Client: The target is the flagellar protein FliS from Sulfurihydrogenibium: MVNPYQSYIKTELDSLPVAGIIAKGYDRIILELKRAIENIEKGNIKGKIENISKALDLLTTLRLGLDFEKGGDIARNLEDIYSFCEREIQLANLKNDTERLKSVIKVLDTLKSGWEELAAKS

The starting nanobody, numbered sequentially, is: EVQLVESGGGLVQPGGSLTLSCAASGFDSSDDVRAWYRQAPGKKRELVAFINVQGFPYYMDSVKGRFTISRDNAKNSVYLQMNSLRAEDTAVYYCAALDMHRIKTSWGQGTLVTVSS

In silico complex, binder last:
């Protein structure tokens, strides 16, 4: 099995399971998106902008860390899905659209469960 | 390994409709993300829509409102209902299964959709 983040992990943390590090990245993005939803509902525009910025930075980090040579098709599929999520988050920020943010959270939860299962096997 | 077979492509006039089907076979998990991609002549393959195991769909802007993706896990099948078809929808459509447990993608062979007067 070839992990699409293998190059990323070797340069950052050799002592941790690759999948576990990725799952924690997903957790942080989801947390920031949930906080953005709360801040939109409260009318806290400054808080929302901070949450969205952090979520986008982390998601971009995950996308740019993909290794297409070693990860092949799944890395390309993940790039497509991450790009979709980035666009949806940007639109949600512009429109204060909490339903778009909830939809992105569902996508990330689906992908995260695979990483968590892989991490549990190590 | 999952094997995927697309069907339902063909020639259709602008404004028309088609339903694509993707049947999966093999002894593999259904706990995956299913996607439709398309590749027009001379262009890069692009994501069209995808759907999670619970049946929640996601669409690219270019097809939102016109296409509907659905899945039937009992039949291990995924569908793409394409309405209000346009010439720019002409492409070979590919079904994909993203197995996040094995970090692996399976692809179908593709089915041609041609939208022309």
């Amino acid at each position: 099995m070839v992990n699409p983040y293998q190059s990323y992990i070797k340069t950052e943390l050799d002592s941790l399971p690759v999948a576990g590090i990725i799952a924690k990245g997903y957790d942080r993005i989801i947390l920031e998106l949930k906080r953005a939803i709360e801040n939109i509902e409260k009318g806290n525009i400054k808080g929302k902008i901070e949450n969205i910025s952090k979520a986008l930075d982390l998601l971009t980090t995950l996308r740019l860390g993909l290794d297409f040579e070693k990860g092949g098709d799944i890395a390309r599929n993940l790039e497509d899905i991450y790009s979709f999520c980035e666009r949806e988050i940007q639109l949600a920020n512009l429109k204060n659209d909490t339903e778009r943010l909830k939809s992105v959270i569902k996508v990330l939860d689906t992908l995260k469960s695979g990483w968590e299962e892989l991490a549990a096997k190590s | 390994e999952v094997q995927l077979v697309e069907s339902g492509g063909g020639l259709v006039q602008p404004g028309g409709s088609l339903t694509l089907s993707c049947a999966a076979s093999g002894f593999d998990s259904s706990d995956d993300v299913r996607a439709w991609y398309r590749q027009a002549p001379g262009k890069k393959r692009e994501l069209v829509a995808f759907i999670n195991v619970q049946g929640f769909p996601y669409y690219m802007d270019s097809v939102k409102g016109r296409f509907t993706i659905s899945r039937d896990n009992a039949k291990n099948s995924v569908y793409l209902q394409m309405n209000s078809l346009r010439a720019e929808d002409t492409a070979v459509y590919y079904c994909a299964a993203l197995d996040m447990h094995r970090i692996k993608t399976s692809w179908g062979q593709g089915t041609l959709v041609t939208v022309s007067s």

Consultant: None of these binders has been made or tested, so all structures and binding effects are predictions.

Client: Does Y58F/I103L reduce binding to the target?

Consultant: The binder's Tyr58, in CDR2, rests on target Phe84, Ser103 and Val107, and its Ile103, in CDR3, on target Ile74 and Trp115. Predicted binding increases, so this mutant becomes the baseline. Phe58 keeps the same partners. Leu103 reaches target Trp115, Leu118 and the N-terminus, while binder Met100 picks up Ile74. Fuller hydrophobic packing may explain the gain, though neither change is isolated.

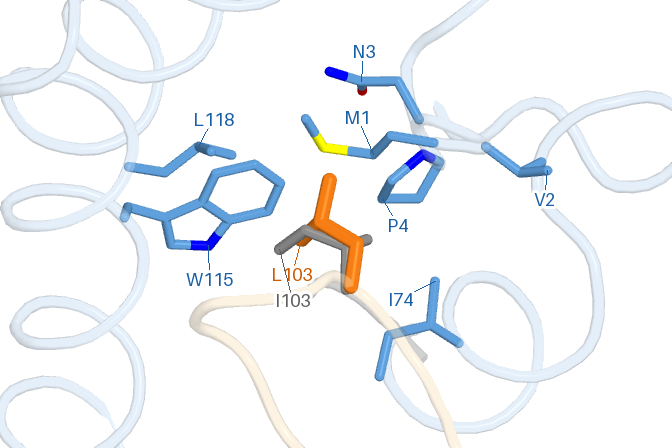
I103L near target Ile74, Trp115 and Leu118, with the old side chain gray, the new one orange and target residues blue. Here and below, any dashes link polar atoms that lie close in one sampled model; the text goes by what most predictions agree on, which may be fewer bonds.

Client: I'm tempted to drop N52F/L98I/M100L. Would I miss a better binder?

Consultant: In CDR2, Asn52 hydrogen-bonds to target Thr110. In CDR3, Leu98 touches target Ile74 and Asn77, and Met100 lies against target Ile74, Leu78, Leu111 and Trp115. Drop it; predicted binding declines sharply, with no reliable pose. Altered branching may fit these helices poorly, even with hydrophobicity preserved.

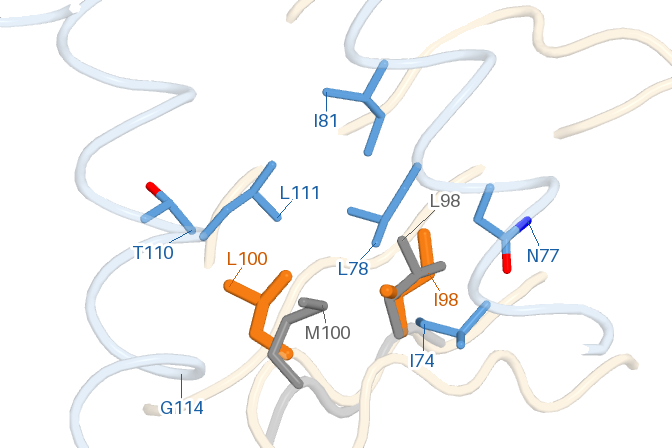
M100L and L98I overlaid on the baseline pose, near target Ile74, Asn77, Leu78 and Leu111.

Client: Suppose D32L/N52R/L98F were introduced. What would happen?

Consultant: Asp32, in CDR1, grazes target Thr110, the partner of binder Asn52, while Leu98 sits on target Ile74 and Asn77. Binding would probably weaken greatly. No convincing complex emerges, perhaps because arginine and phenylalanine crowd the interface.

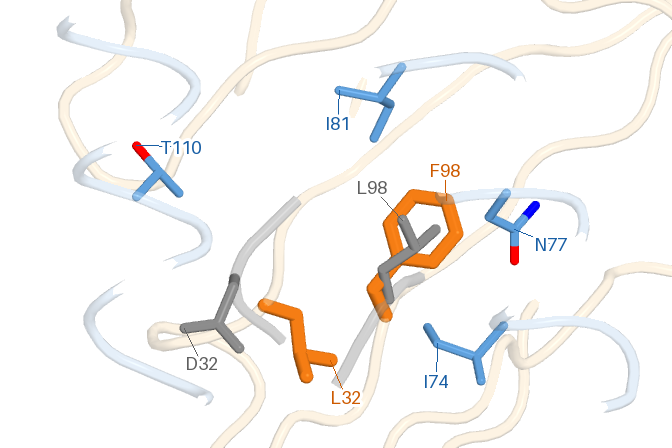
L98F and D32L overlaid on the baseline pose, near target Ile74, Asn77 and Thr110.

Client: How's binding affected by D32Q/F50V?

Consultant: Binder Asp32 is peripheral, but Phe50, in CDR2, covers target Ile81, Phe84 and Val107. The predicted effect is strongly negative, and the pose is uncertain. Valine is plausibly too small for that hydrophobic patch, although D32Q could contribute.

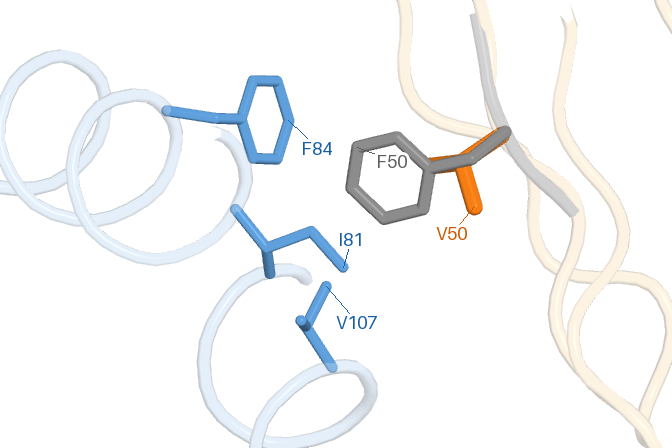
F50V overlaid on the baseline pose, near target Ile81, Phe84 and Val107.

Client: True or false: N52H/L98D/R102Y makes a weaker binder.

Consultant: Binder Asn52 bonds to target Thr110, Leu98 meets target Ile74 and Asn77, and Arg102, in CDR3, only brushes target Met1. True, it is predicted to be far weaker, with no dependable placement. Putting aspartate's charge against Ile74 is a likely cost.

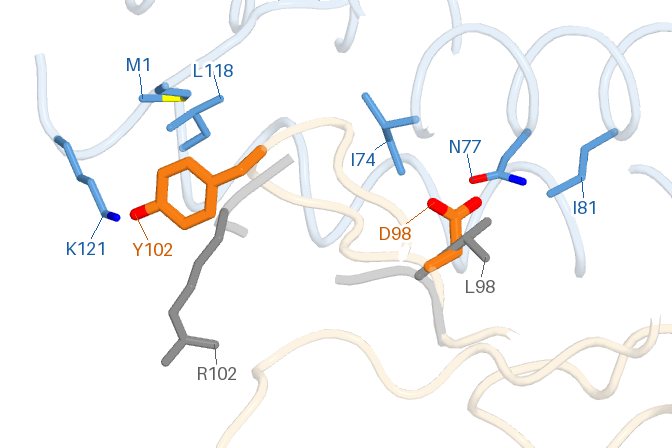
L98D and R102Y overlaid on the baseline pose, near target Met1, Ile74 and Asn77.

Client: Does L98I/H101R/L103N do anything to binding at all?

Consultant: All are in CDR3. Leu98 touches target Ile74 and Asn77, His101 hydrogen-bonds to target Glu117, and Leu103 leans on target Trp115 and Leu118. Yes, it weakens predicted binding, and the nanobody docks differently. Its Ile98 now meets target Val18 and Ile21, Arg101 meets target Gly65, and Asn103 bonds to target Tyr8, Ser15 and Asp67. A polar residue at 103 may suit the original hydrophobic site poorly.

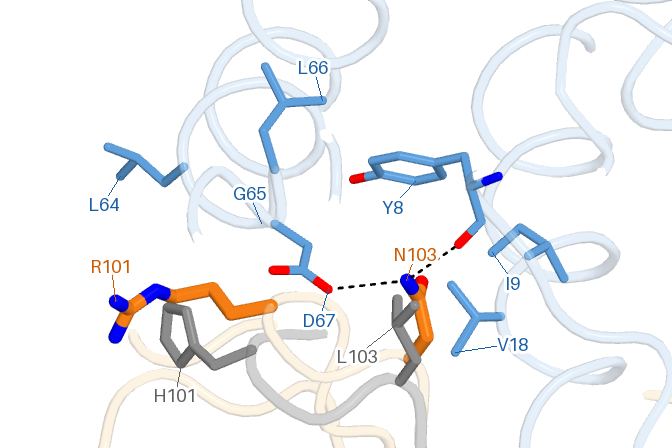
L103N and H101R near target Tyr8, Gly65 and Asp67, with the old binder laid onto the mutant's pose.

Client: Does L98I/M100L/H101R reduce binding?

Consultant: Binder Leu98 and Met100 share target Ile74, and His101 contacts target Gly114 and Glu117. Yes, computed binding falls steeply, leaving no trustworthy pose. Leucine may not reproduce the reach of flexible methionine, but the other changes are suspects too.

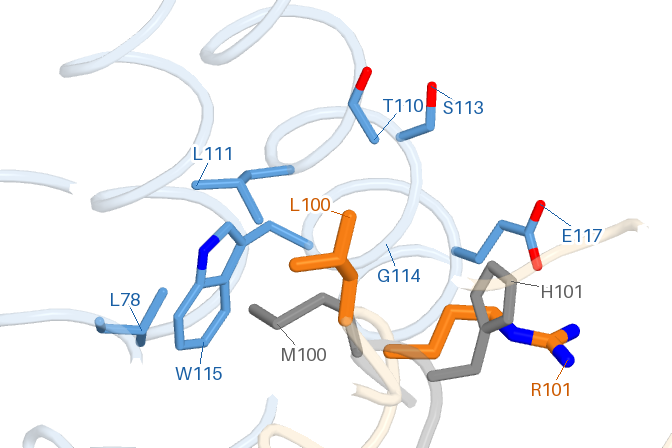
M100L and H101R overlaid on the baseline pose, near target Leu111, Trp115 and Glu117.

Client: Would dropping F58W/L98I/T105V mean missing a better binder?

Consultant: Binder Phe58 lies on target Phe84, Ser103 and Val107. Thr105, in CDR3, touches target Asp73 and hydrogen-bonds to target Asn77, which binder Leu98 also contacts. No, drop it; predicted binding is much poorer and the pose unresolved. Valine matches threonine's shape but lacks its hydroxyl, and tryptophan may be too large.

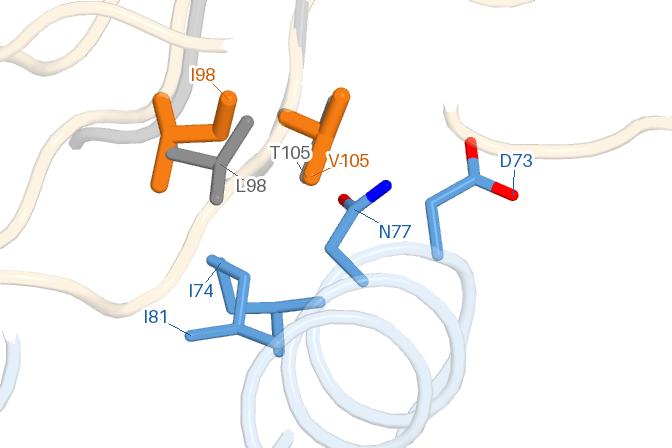
T105V and L98I overlaid on the baseline pose, near target Asp73, Ile74 and Asn77.

Client: Suppose the binder carried F56E/K104S/T105Y. What then?

Consultant: Phe56, in CDR2, rests against target Lys106. In CDR3, Lys104 skims target Ile74 and Thr105 bonds to target Asn77. Binding would probably weaken severely, and no clear pose forms. Glutamate could in principle pair with Lys106, but any such benefit seems outweighed, perhaps by tyrosine's bulk.

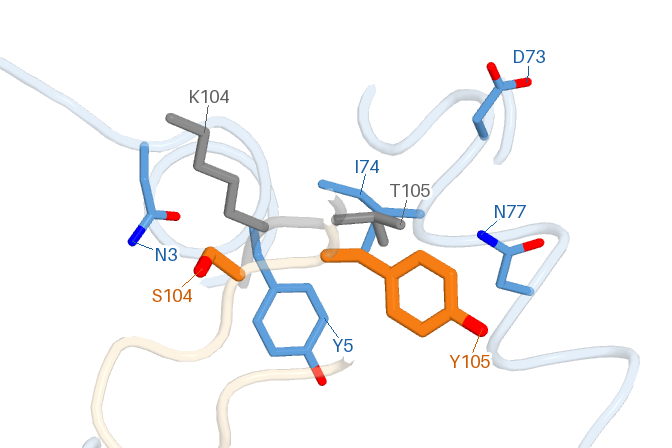
T105Y and K104S near target Asp73, Ile74 and Asn77.

Client: How's binding affected by K104V/T105Y?

Consultant: Again, binder Lys104 hardly meets the target, while Thr105 sits on target Asp73 and Asn77. The modelled effect is very negative, without a credible complex. Binder Phe56 is intact here, so suspicion falls on the shared T105Y, though both mutants also lose Lys104.

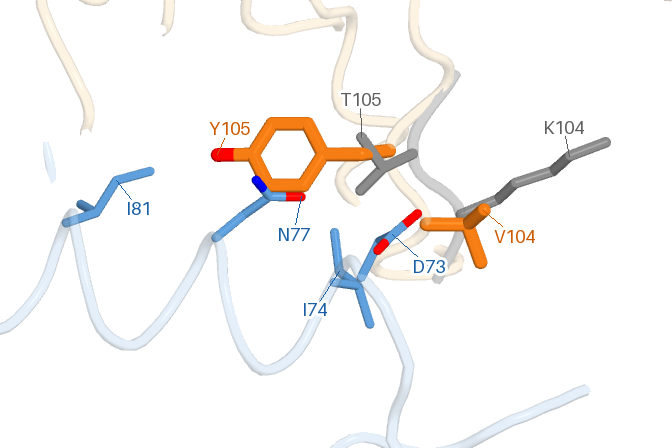
T105Y and K104V overlaid on the baseline pose, near target Asp73, Ile74 and Asn77.

Client: True or false: F50M/F56D/F58D weakens the binder.

Consultant: These CDR2 rings together cover target Ile81, Phe84, Ser103, Lys106 and Val107. True, predicted binding is far weaker, and placement is uncertain. Removing the rings and adding carboxylates probably sacrifices packing while forcing charge onto a largely nonpolar surface.

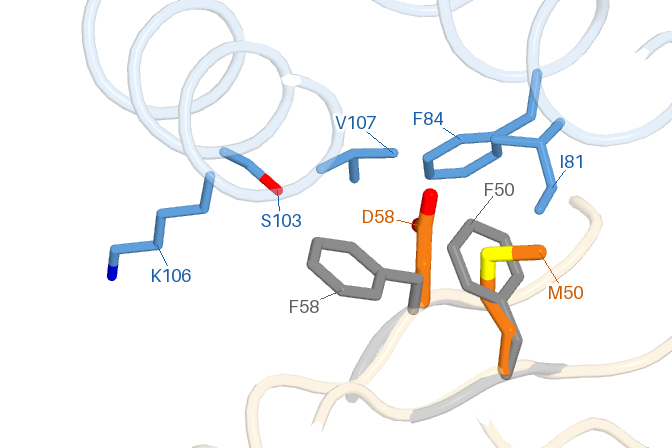
F58D and F50M overlaid on the baseline pose, near target Ile81, Phe84 and Val107.

Client: Does V33L/V53T/F58Y do anything to binding?

Consultant: Val33, in CDR1, grazes target Thr110 and Leu111. In CDR2, Val53 has no steady contact, and Phe58 lies on target Phe84, Ser103 and Val107. Yes, it greatly strengthens predicted binding and becomes the baseline.

The restored Tyr58 keeps that packing and hydrogen-bonds to the backbone of target Ser103. Leu33 settles against target Thr110, while Thr53 still has no steady partner. Binder Asn52 loses its hold on Thr110, and Leu103 loses target Pro4. The tyrosine hydroxyl and the longer Leu33 are plausible contributors, but no change can be credited alone.

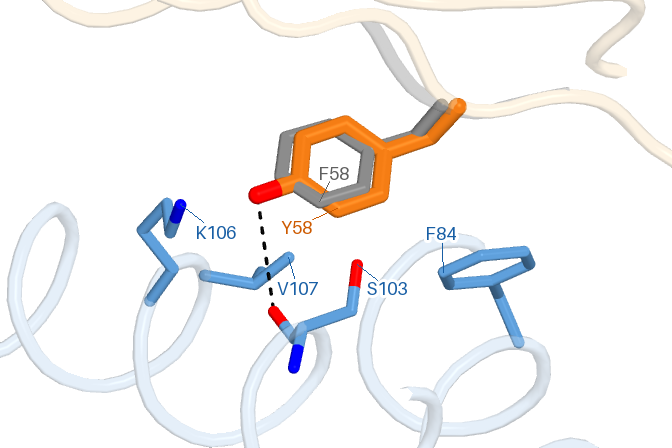
F58Y near target Phe84, Ser103, Lys106 and Val107.

Client: Does F50M/Y58S/L98T reduce binding?

Consultant: Binder Phe50 and Tyr58 share target Phe84 and Val107, and Leu98 covers target Ile74 and Asn77. Yes, predicted binding drops heavily, with no settled pose. Losing both rings and shortening residue 98 probably leaves these hydrophobic surfaces poorly covered.

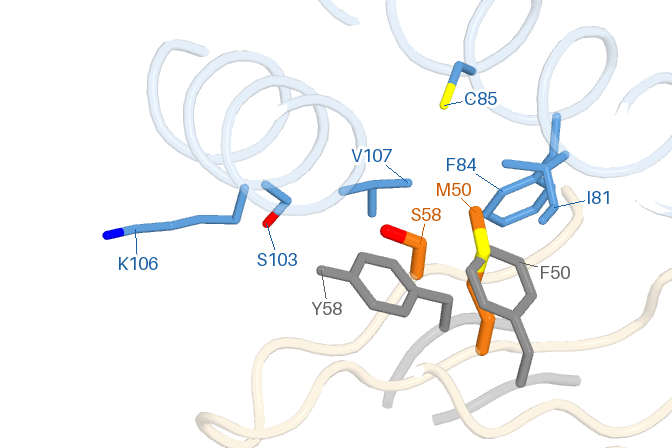
F50M and Y58S near target Ile81, Phe84, Ser103 and Val107.

Client: I'm tempted to leave out N52D/L98F. Would I lose a better binder?

Consultant: Binder Asn52 now only brushes target Lys106 and Thr110, while Leu98 still touches target Ile74 and Asn77. No, leave it out; expected binding declines a great deal. Asp52 grazes Thr110, and Phe98 keeps Asn77 but trades Ile74 for target Ile81. The ring may fit less well than leucine, though these modest shifts don't fully explain so large a loss.

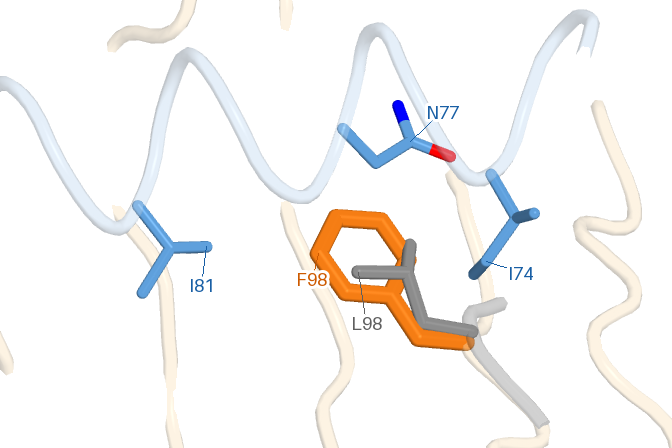
L98F near target Ile74, Asn77 and Ile81.

Client: Suppose L98G/L103Y were introduced. What would binding do?

Consultant: Binder Leu98 holds target Ile74 and Asn77, and Leu103 holds target Trp115 and Leu118. It would probably become much weaker, with no reliable docking. Glycine removes the side chain and may loosen CDR3, while tyrosine could crowd Trp115.

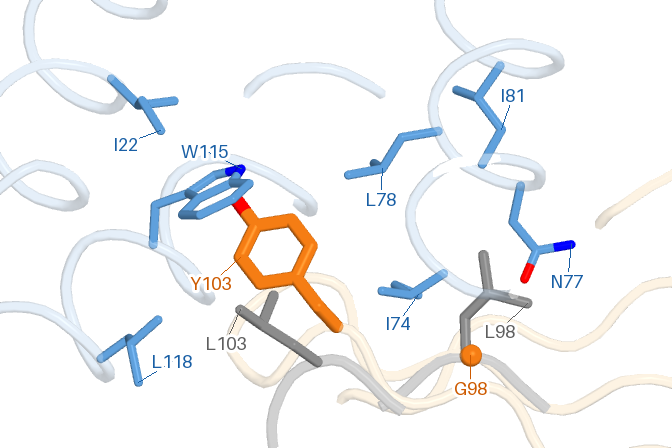
L103Y and L98G overlaid on the baseline pose, near target Ile74, Trp115 and Leu118.

Client: How's binding affected by L98R/H101I/T105E?

Consultant: Binder Leu98 and Thr105 share target Asn77, and His101 rests on target Glu117. Very negatively, by prediction, and the pose is undetermined. Arginine would bring charge to target Ile74, and glutamate might be repelled by target Asp73.

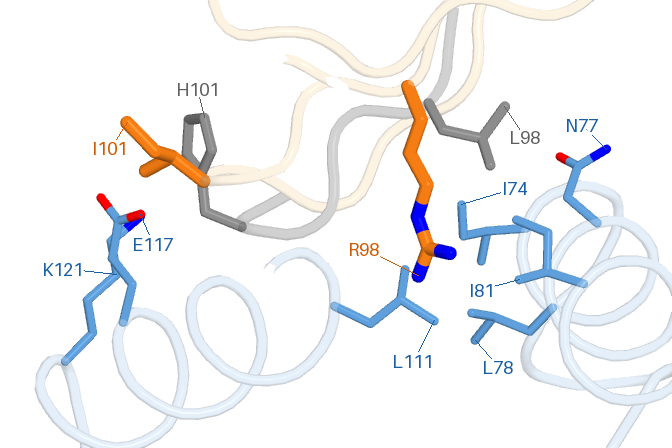
H101I and L98R overlaid on the baseline pose, near target Ile74, Asn77 and Glu117.

Client: True or false: M100W/L103F/T105Y gives a weaker binder.

Consultant: Binder Met100 and Leu103 both contact target Trp115 and its hydrophobic neighbors, while Thr105 bonds to target Asn77. True, computed binding is far weaker, with no convincing arrangement. Three aromatic replacements probably add more bulk than this surface accommodates.

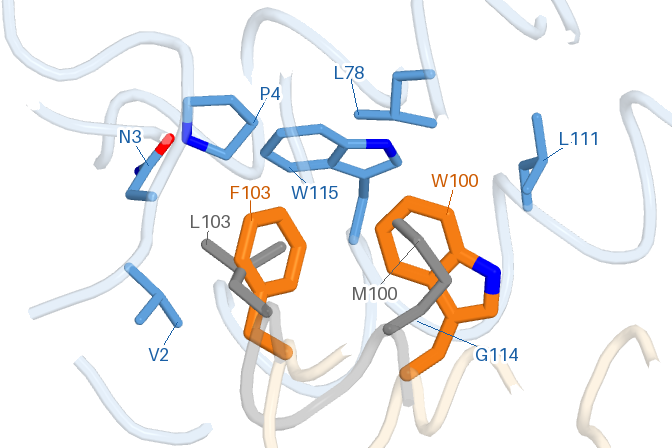
L103F and M100W near target Leu78, Leu111 and Trp115.

Client: Does M100D/T105L affect binding at all?

Consultant: Binder Met100 sits among target Ile74, Leu78, Leu111 and Trp115, and Thr105 against target Asp73 and Asn77. Yes, it greatly weakens predicted binding, and no pose is dependable. The chemistry looks mismatched twice, with a charge at a hydrophobic site and a hydrocarbon at a polar one.

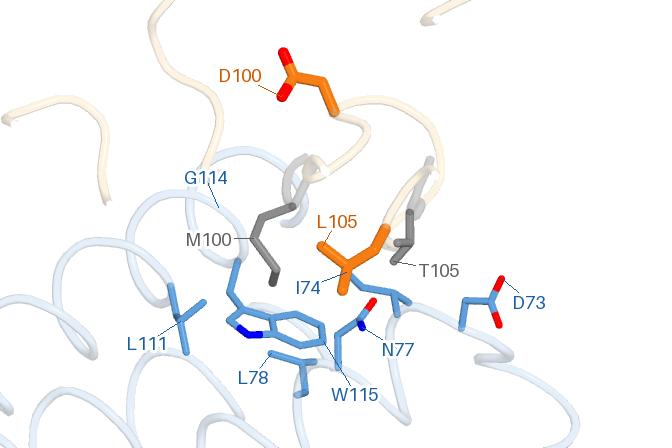
M100D and T105L overlaid on the baseline pose, near target Asp73, Asn77, Leu78 and Trp115.

Client: Which design comes out best overall?

Consultant: The one carrying V33L/V53T/I103L relative to the start. It is predicted to bind far better, with a confidently modelled interface: EVQLVESGGGLVQPGGSLTLSCAASGFDSSDDLRAWYRQAPGKKRELVAFINTQGFPYYMDSVKGRFTISRDNAKNSVYLQMNSLRAEDTAVYYCAALDMHRLKTSWGQGTLVTVSS

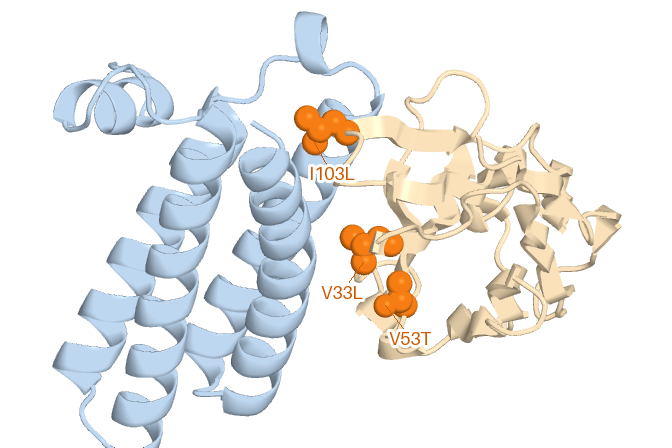
The whole final complex, with the target pale blue, the binder pale orange and side chains differing from the start as orange spheres.

Client: What does this target want from a binder?

Consultant: The predictions favor closely fitted hydrophobic side chains on its helices. In CDR2, that means aromatic Phe50 and Tyr58 over target Phe84 and Val107, with Phe56 against target Lys106. In CDR3, it means Leu98 on target Ile74, flexible Met100 by target Leu78 and Leu111, and Leu103 on target Trp115 and Leu118. In CDR1, Leu33 adds packing on target Thr110.

The target's Asp73, Asn77 and Asp80 take hydrogen-bonding partners, supplied by the binder's small Thr105 and framework Tyr37 and Trp107.

The predictions disfavor stripping the CDR2 rings, putting charge on hydrophobic patches, adding bulky aromatics to CDR3, and replacing binder Leu98, Met100 or Thr105, even conservatively. Every mutant combines several changes, so these preferences for individual positions remain inferences.